User: What is the target, and where is its binding site?

Model: It is a bacterial serine protease, possibly just one domain of it. The site is a surface of strands, bordered by loops and short helical stretches.

User: Here is the target sequence: MNWNQIVNKVKPYIVKRETPTGSGTGFLCLYNEAKSWCGIATASHVVDYADEWQQPVKIIHQSKDTFFLKEADRVIILDRKTDSAMILFSKPTRSSLPEDLIPI

And here is the starting minibinder, 65 residues long: SEIREVLADPRRRREFERLSRRVVRRKGSSERSVDAVVELIFLEAERNPSMGDELLRGLRRRAAQ

Co-folded model of the target and the binder:
């Protein structure tokens, strides 16, 4: 498998995260069993200001779907020590996000 | 790792669930949505102990606010 094939396998699981104060990259890594809620891993410094000040977080998937997450629409759990965060949110039943998590 | 020890002890596991529920409840949230988010937290903690330790620290931070 070459680099282009690896990138194409990973790309559907990458999202952009945007807040009024900045932007960054996130990775779809978690679904509950019903697939009604999902989790995006990102760096804590990307979302910590939005978490503290209850700013909206916009999640953009491949220029196809946008998830606009007000404070009530998501849960952010972050750890500044490791610069890690998880953004947990509900998604519409029909979305551009993959049906399953990336195969390992 | 701390999260592995927590999940292996039924008492500490219940305390972790209670902590998670307290942190994830928001004004206007339904119990169904709280259940779904707690499910996500447990799935990640069980499958990825290093992220589970990070989640535990993050939950404790938020609970202290």
């Amino acid at each position: 498998m070459n680099w282009n094939q690896i990138v194409n396998k990973v790309k559907p699981y990458i999202v952009k995260r945007e807040t009024p104060t900045g932007s960054g990259t996130g990775f779809l890594c978690l679904y509950n069993e019903a697939k009604s809620w999902c989790g995006i891993a990102t760096a804590s410094h990307v979302v910590d200001y939005a978490d503290e000040w209850q700013q909206p977080v916009k999640i953009i998937h491949q220029s196809k779907d946008t998830f606009f997450l007000k404070e009530a629409d998501r849960v952010i759990i972050l750890d500044r020590k490791t610069d890690s965060a998880m953004i947990l949110f509900s998604k519409p039943t029909r979305s551009s996000l993959p049906e399953d998590l990336i195969p390992i | 790792s701390e999260i592995r020890e927590v999940l292996a002890d039924p008492r500490r596991r219940r305390e972790f669930e209670r902590l998670s529920r307290r942190v994830v409840r928001r004004k206007g949230s339904s119990e169904r949505s709280v259940d779904a988010v707690v499910e996500l937290i447990f799935l990640e903690a069980e499958r990825n102990p290093s992220m589970g330790d990070e989640l535990l620290r993050g939950l404790r931070r938020r609970a202290a606010q």

Model: All structures and binding outcomes here come from computing and assessing modelled interfaces, not from measurement. Each design makes one change in the binder and is compared with the parent, the best design so far.

User: L40 sits in the binder's third helix, with unknown contacts because the start has no reliable pose. Does the binder bind the target better with L40N?

Model: No, it is predicted to bind worse. Trading a hydrophobic side chain for a polar amide leaves the pose uncertain, so no contacts explain the result.

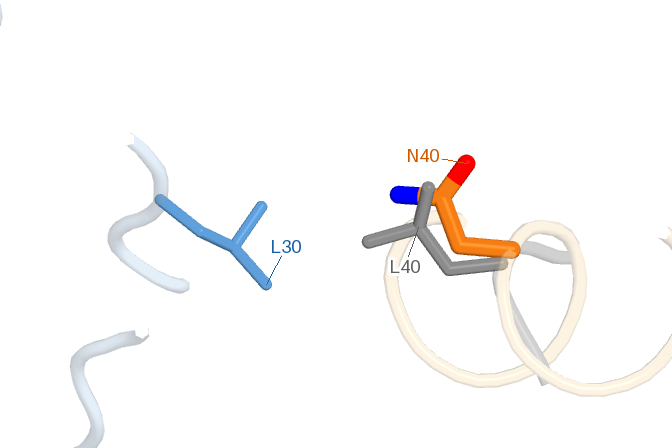
L40N near target L30, with the old binder laid onto the new pose, the old side chain gray, the new one orange and the target residue blue. Here and below, any dashes link polar atoms that lie close in one sampled model; only those that persist from model to model count as bonds in the text.

User: Binder L59, in the fourth helix, also has no established contacts. Would the L59V variant bind better or worse than the parent?

Model: Far better, by prediction, so L59V is carried forward. The binder now takes a definite pose, with V59 against target I77. The shorter, branched side chain may let the helix settle closer to that strand.

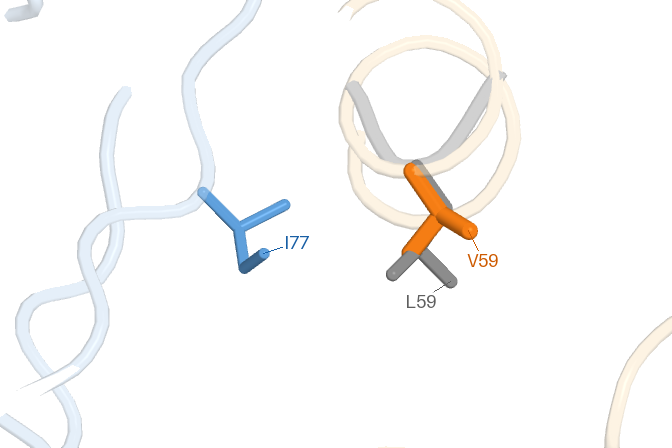
L59V beside target I77.

User: Binder V24, in the second helix, rests against target V75. What's the binding outcome of V24M?

Model: A large predicted reduction, and the pose becomes uncertain. Methionine is hydrophobic too, but its longer chain may not fit the space valine occupies.

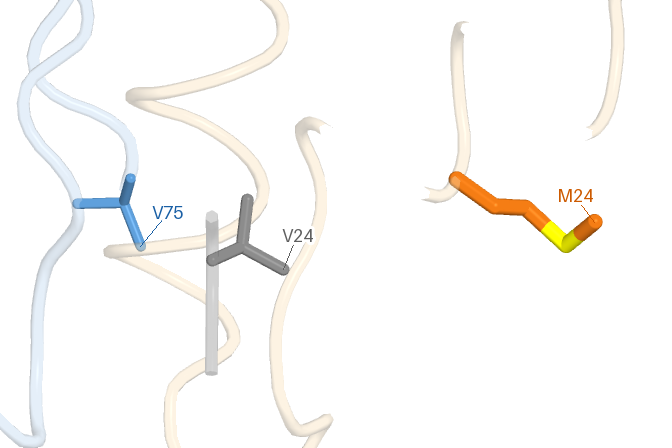
V24M near target V75, with the variant laid onto the parent's pose.

User: Binder A36, in the third helix, lies against target W37. Can you tell me whether A36G damages the interface?

Model: Yes, predicted binding suffers. Glycine only grazes W37. Binder R26 gains contact with target R74, but binder E39 and E44 lose target E33 and M86, respectively. Removing the methyl group probably costs both packing and helix stability.

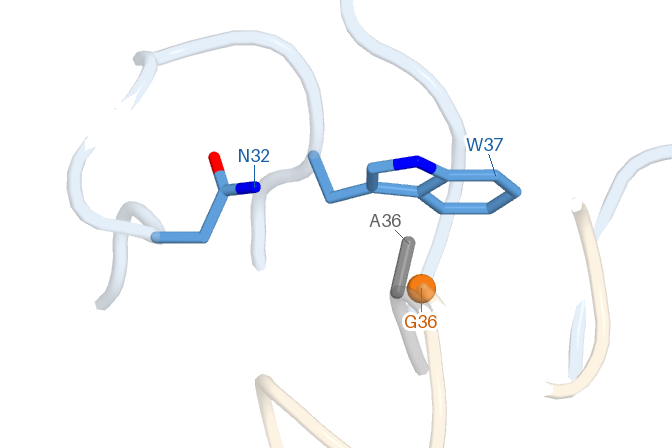
A36G with target N32 and W37.

User: Binder R62, in the fourth helix, forms a salt bridge with target D51 and a hydrogen bond to the backbone of target I76. What happens to affinity when R62E is introduced?

Model: Predicted affinity falls sharply, and no dependable pose remains. Glutamate likely repels D51, and its side chain cannot donate that hydrogen bond.

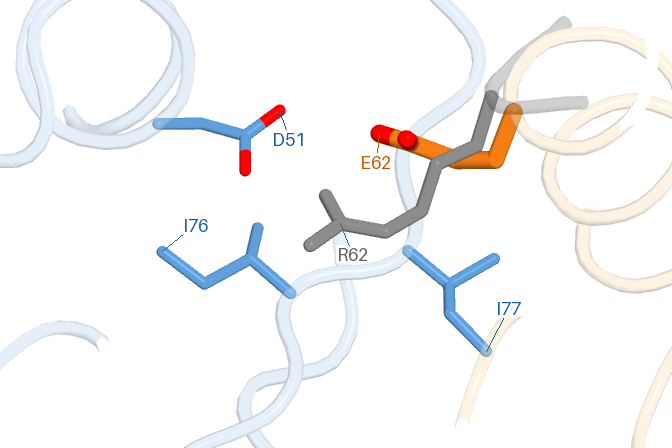
R62E with target D51, I76 and I77.

User: Starting from the same contacts with target D51 and I76, is R62K a gain-of-affinity change?

Model: Yes, computed affinity improves, and this becomes the parent. Lysine keeps both interactions, while binder I41 gains contact with target I77. A slimmer positive side chain may allow closer seating.

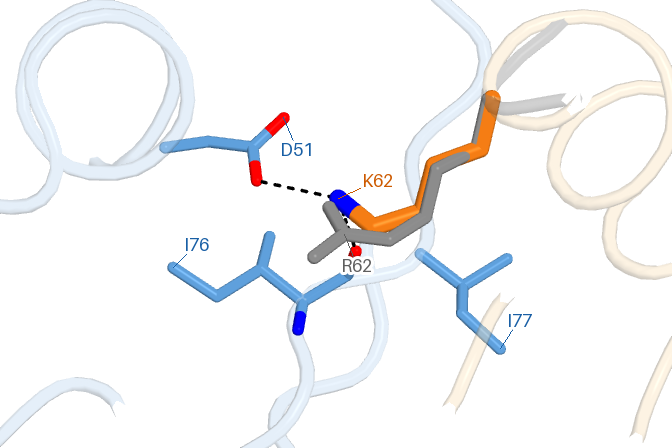
R62K with target D51, I76 and I77.

User: Back at binder A36, which touches target W37, does the binder do better with A36H?

Model: No, modelled binding is far worse, with no settled pose. The ring probably crowds W37. Taken with the glycine result, this suggests a space about the size of alanine.

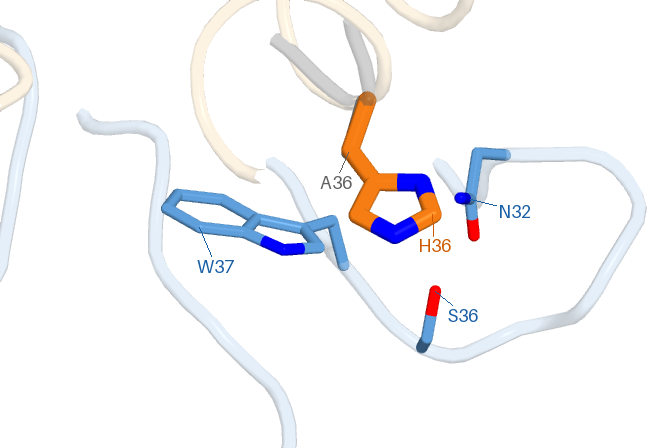
A36H with target N32, S36 and W37.

User: Binder L40 now nestles among target L30, Y31, N32, W37, C38 and L88. Would L40F bind better or worse than the parent?

Model: Far worse in the prediction, and the binder cannot be placed reliably. Phenylalanine is hydrophobic, but its broad, rigid ring may be the wrong shape for this pocket.

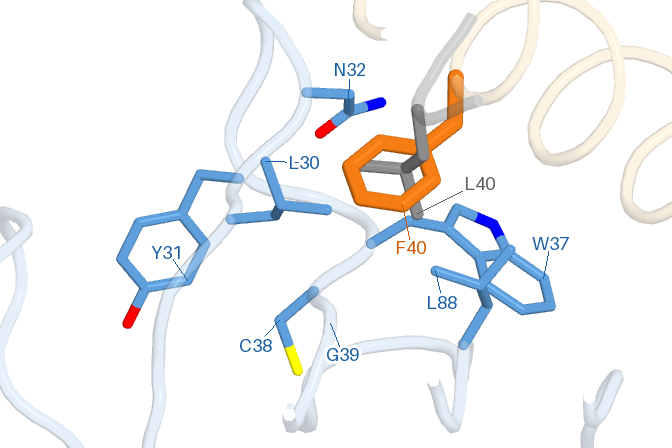
L40F among target L30, Y31, N32, W37, C38 and L88.

User: What's the outcome of L40Q, replacing the same leucine in that pocket?

Model: A large reduction in expected binding, again without a clear pose. Glutamine is nearer leucine's size, but burying its amide likely costs hydrogen bonds to water that the pocket cannot replace.

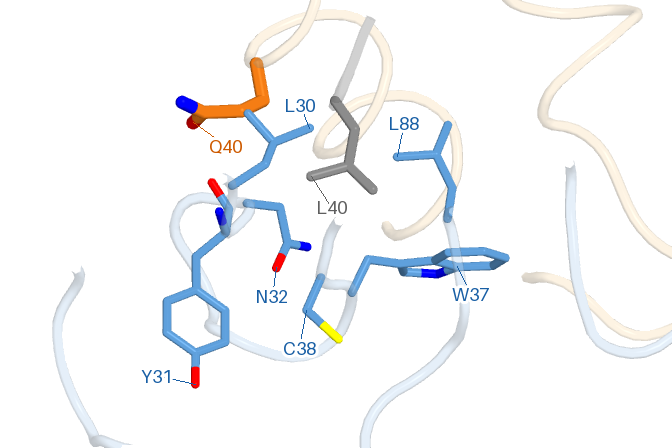
L40Q among target L30, Y31, N32, W37, C38 and L88.

User: Binder E39, in the third helix, touches target N32 and hydrogen-bonds to the backbone of target E33, close to that residue's negative charge. Does E39N damage the interface?

Model: Yes, predicted binding suffers badly. Asparagine hardly reaches N32, and binder R26 loses its hydrogen bond to the backbone of target E71. Glutamate's reach to the loop seems to outweigh any repulsion there.

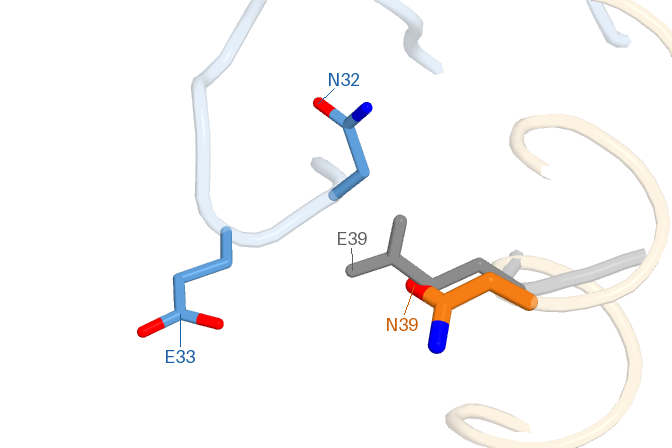
E39N with target N32 and E33.

User: What happens to affinity when E39P replaces that same glutamate, the partner of target N32 and E33?

Model: Computed affinity falls steeply. Proline makes no lasting target contact, although binder L43 picks up target L30. The lost loop contacts probably matter, and proline may also distort the helix.

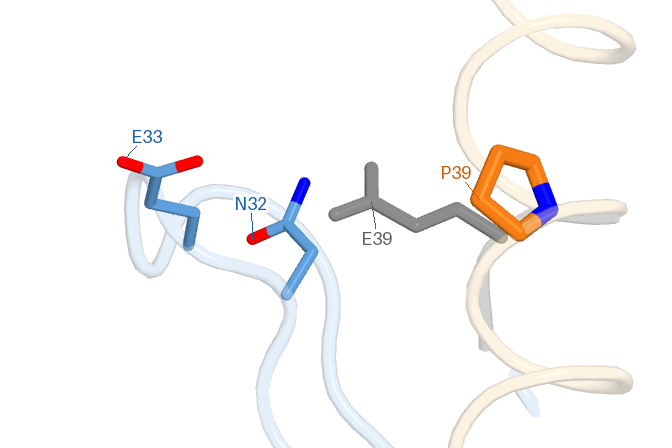
E39P with target N32 and E33.

User: Binder R26, in the second helix, leans on target E71 and hydrogen-bonds to its backbone. Is R26W a gain-of-affinity change?

Model: No, it greatly reduces predicted affinity. Tryptophan touches target W37, A72 and V75 and hydrogen-bonds to the A72 backbone. These contacts look reasonable and do not explain the drop.

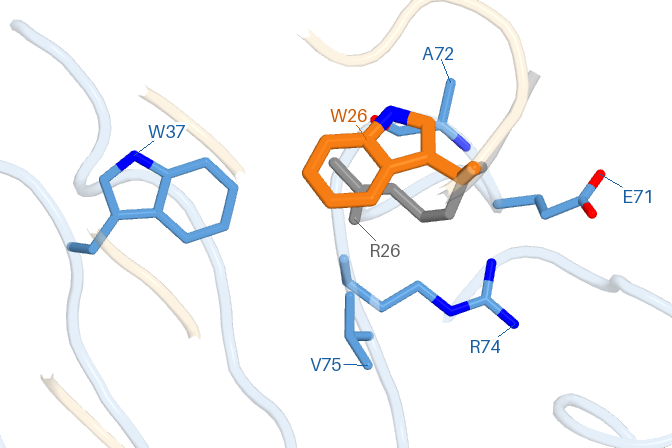
R26W with target W37, E71, A72, R74 and V75.

User: Binder S29, in the loop between the second and third helices, has no consistent target contact. Does the binder bind better with S29Y?

Model: Yes, it is predicted to bind better, and S29Y joins the parent. Tyrosine lies against target W37 and V75 and hydrogen-bonds to the backbones of target A72 and R74. Binder K27 gains a salt bridge to target E71 and hydrogen bonds to the E71 and R74 backbones. Meanwhile, binder V24 and V37 lose target V75, and binder R26 loses its E71 hydrogen bond. Anchoring the loop apparently outweighs those losses.

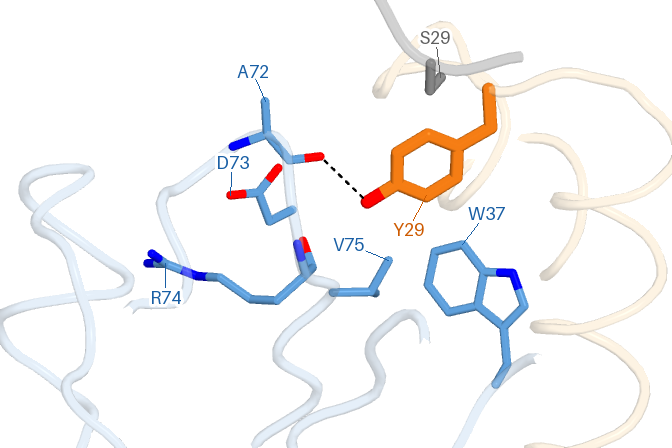
S29Y with target W37, A72, D73, R74 and V75.

User: With binder Y29 holding target W37, V75 and the nearby backbone, would Y29I bind better or worse than the parent?

Model: Far worse, as modelled. Isoleucine keeps no stable contact, and the pose shifts. It probably lacks the reach, and it has no hydroxyl for hydrogen bonding.

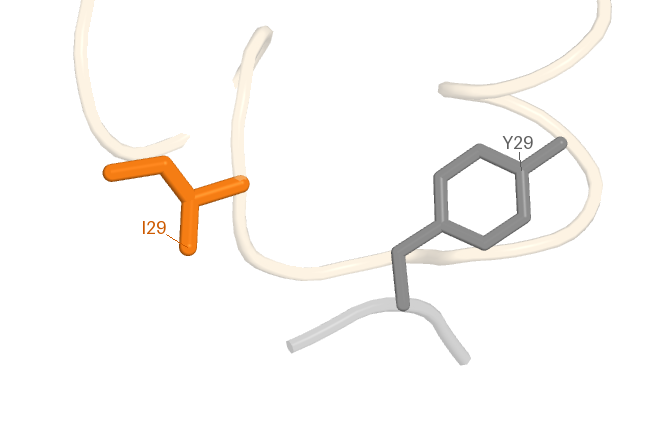
Y29I, with the old binder laid onto the new pose and no target residue close enough to draw.

User: What's the outcome of Y29L, replacing the same tyrosine at target W37 and V75?

Model: A reduction in predicted binding. Leucine retains W37 but loses V75 and the hydrogen bonds, while binder K27 gains packing against target E71, and binder V37 against target V75. An aliphatic side chain seems to do only part of tyrosine's job at best.

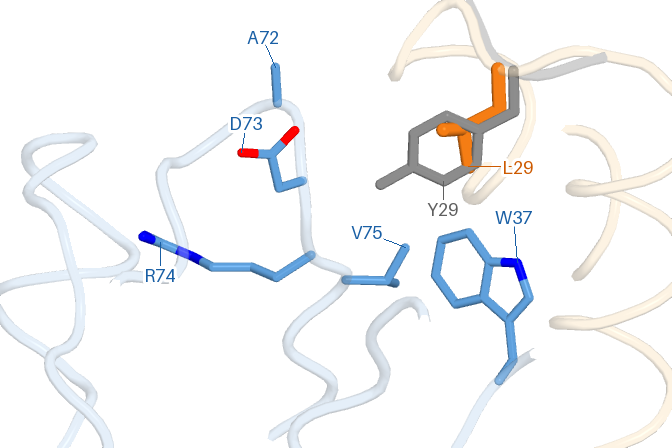
Y29L with target W37, A72, D73, R74 and V75.

User: Binder R47, in the third helix, hydrogen-bonds to the backbone of target C29. Can you tell me whether R47H damages the interface?

Model: No, binding is expected to hold, and the parent stays as it is. Histidine makes no persistent target contact, which suggests that the arginine's hydrogen bond contributes little.

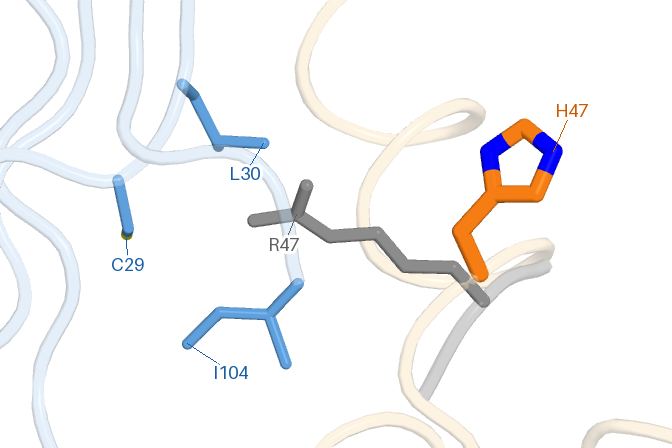
R47H with target C29, L30 and I104.

User: In this parent, binder L40 still fills the pocket around target L30, W37 and L88. What happens to affinity when L40N is introduced here?

Model: Predicted affinity falls a long way, and the pose is no longer defined. Asparagine is probably too polar for the pocket. The drop is larger than in the starting design, perhaps because there is now an organized interface to lose.

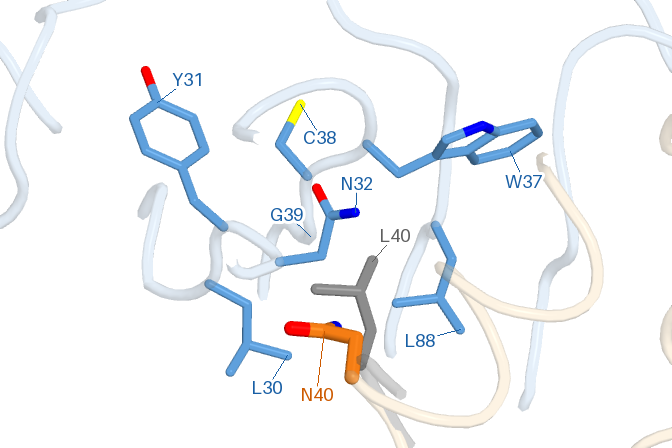
L40N among target L30, Y31, N32, W37, C38 and L88, with the variant laid onto the parent's pose.

User: Binder S33, early in the third helix, touches target W37. Is S33D a gain-of-affinity change?

Model: No, computed affinity is essentially unchanged, so serine stays. Aspartate keeps the contact and adds a hydrogen bond to W37, and binder V37 meets target V75. The cost of partly burying a charge may cancel those gains.

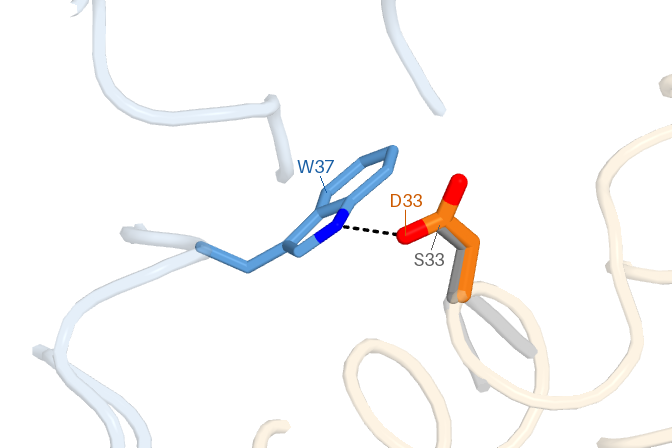
S33D beside target W37.

User: Binder R61, in the fourth helix, forms a salt bridge with target D51 and rests on target L78, near the positive target R80. Does the binder bind better with R61E?

Model: No, predicted binding is about the same, and the change is not kept. Glutamate loses the salt bridge and only brushes L78. Relief of the repulsion from R80 may compensate.

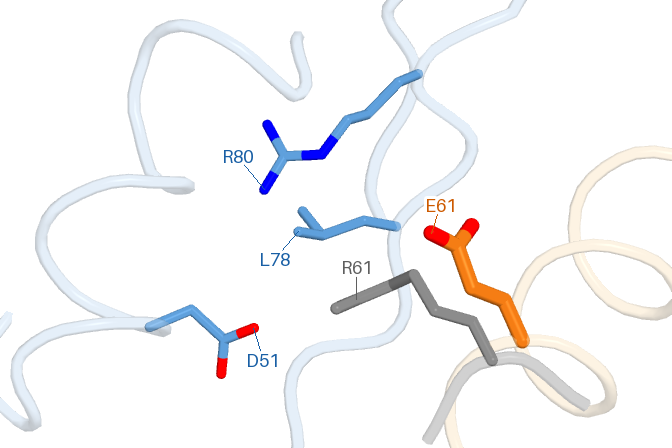
R61E with target D51, L78 and R80.

User: Which design comes out best overall?

Model: The one carrying S29Y+L59V+R62K. It has a confidently modelled interface and is predicted to bind far better than the start. Its sequence is: SEIREVLADPRRRREFERLSRRVVRRKGYSERSVDAVVELIFLEAERNPSMGDELLRGVRRKAAQ

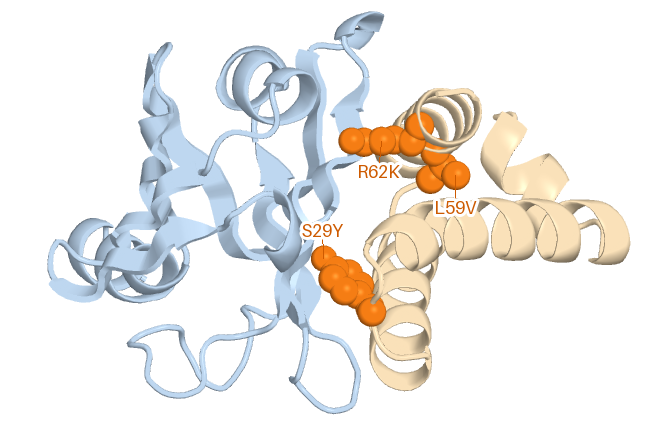
The whole final complex, with the target pale blue, the binder pale orange and the side chains of S29Y+L59V+R62K as orange spheres.

User: What does this target want from a binder?

Model: The predictions favor a closely fitted hydrophobic center. That means leucine at binder position 40, in the pocket around target L30, W37 and L88, alanine at 36 against target W37, and valine rather than leucine at 59 against target I77.

Around that center, they favor side chains that reach the target's backbone. Tyrosine at binder position 29 bonds to target A72 and R74 while covering W37 and V75. Glutamate at 39 reaches target E33 despite the like charge. Position 62 calls for a positive residue, preferably lysine, to engage target D51 and I76. Binder positions 33, 47 and 61 look more tolerant, though each is judged on a single change.

They disfavor amides or phenylalanine at binder position 40, glycine or histidine at 36, asparagine or proline at 39, a negative charge at 62, and aliphatic replacements for Y29. Methionine at 24 and tryptophan at 26 also fare poorly, the latter showing that new contacts alone do not ensure better predicted binding.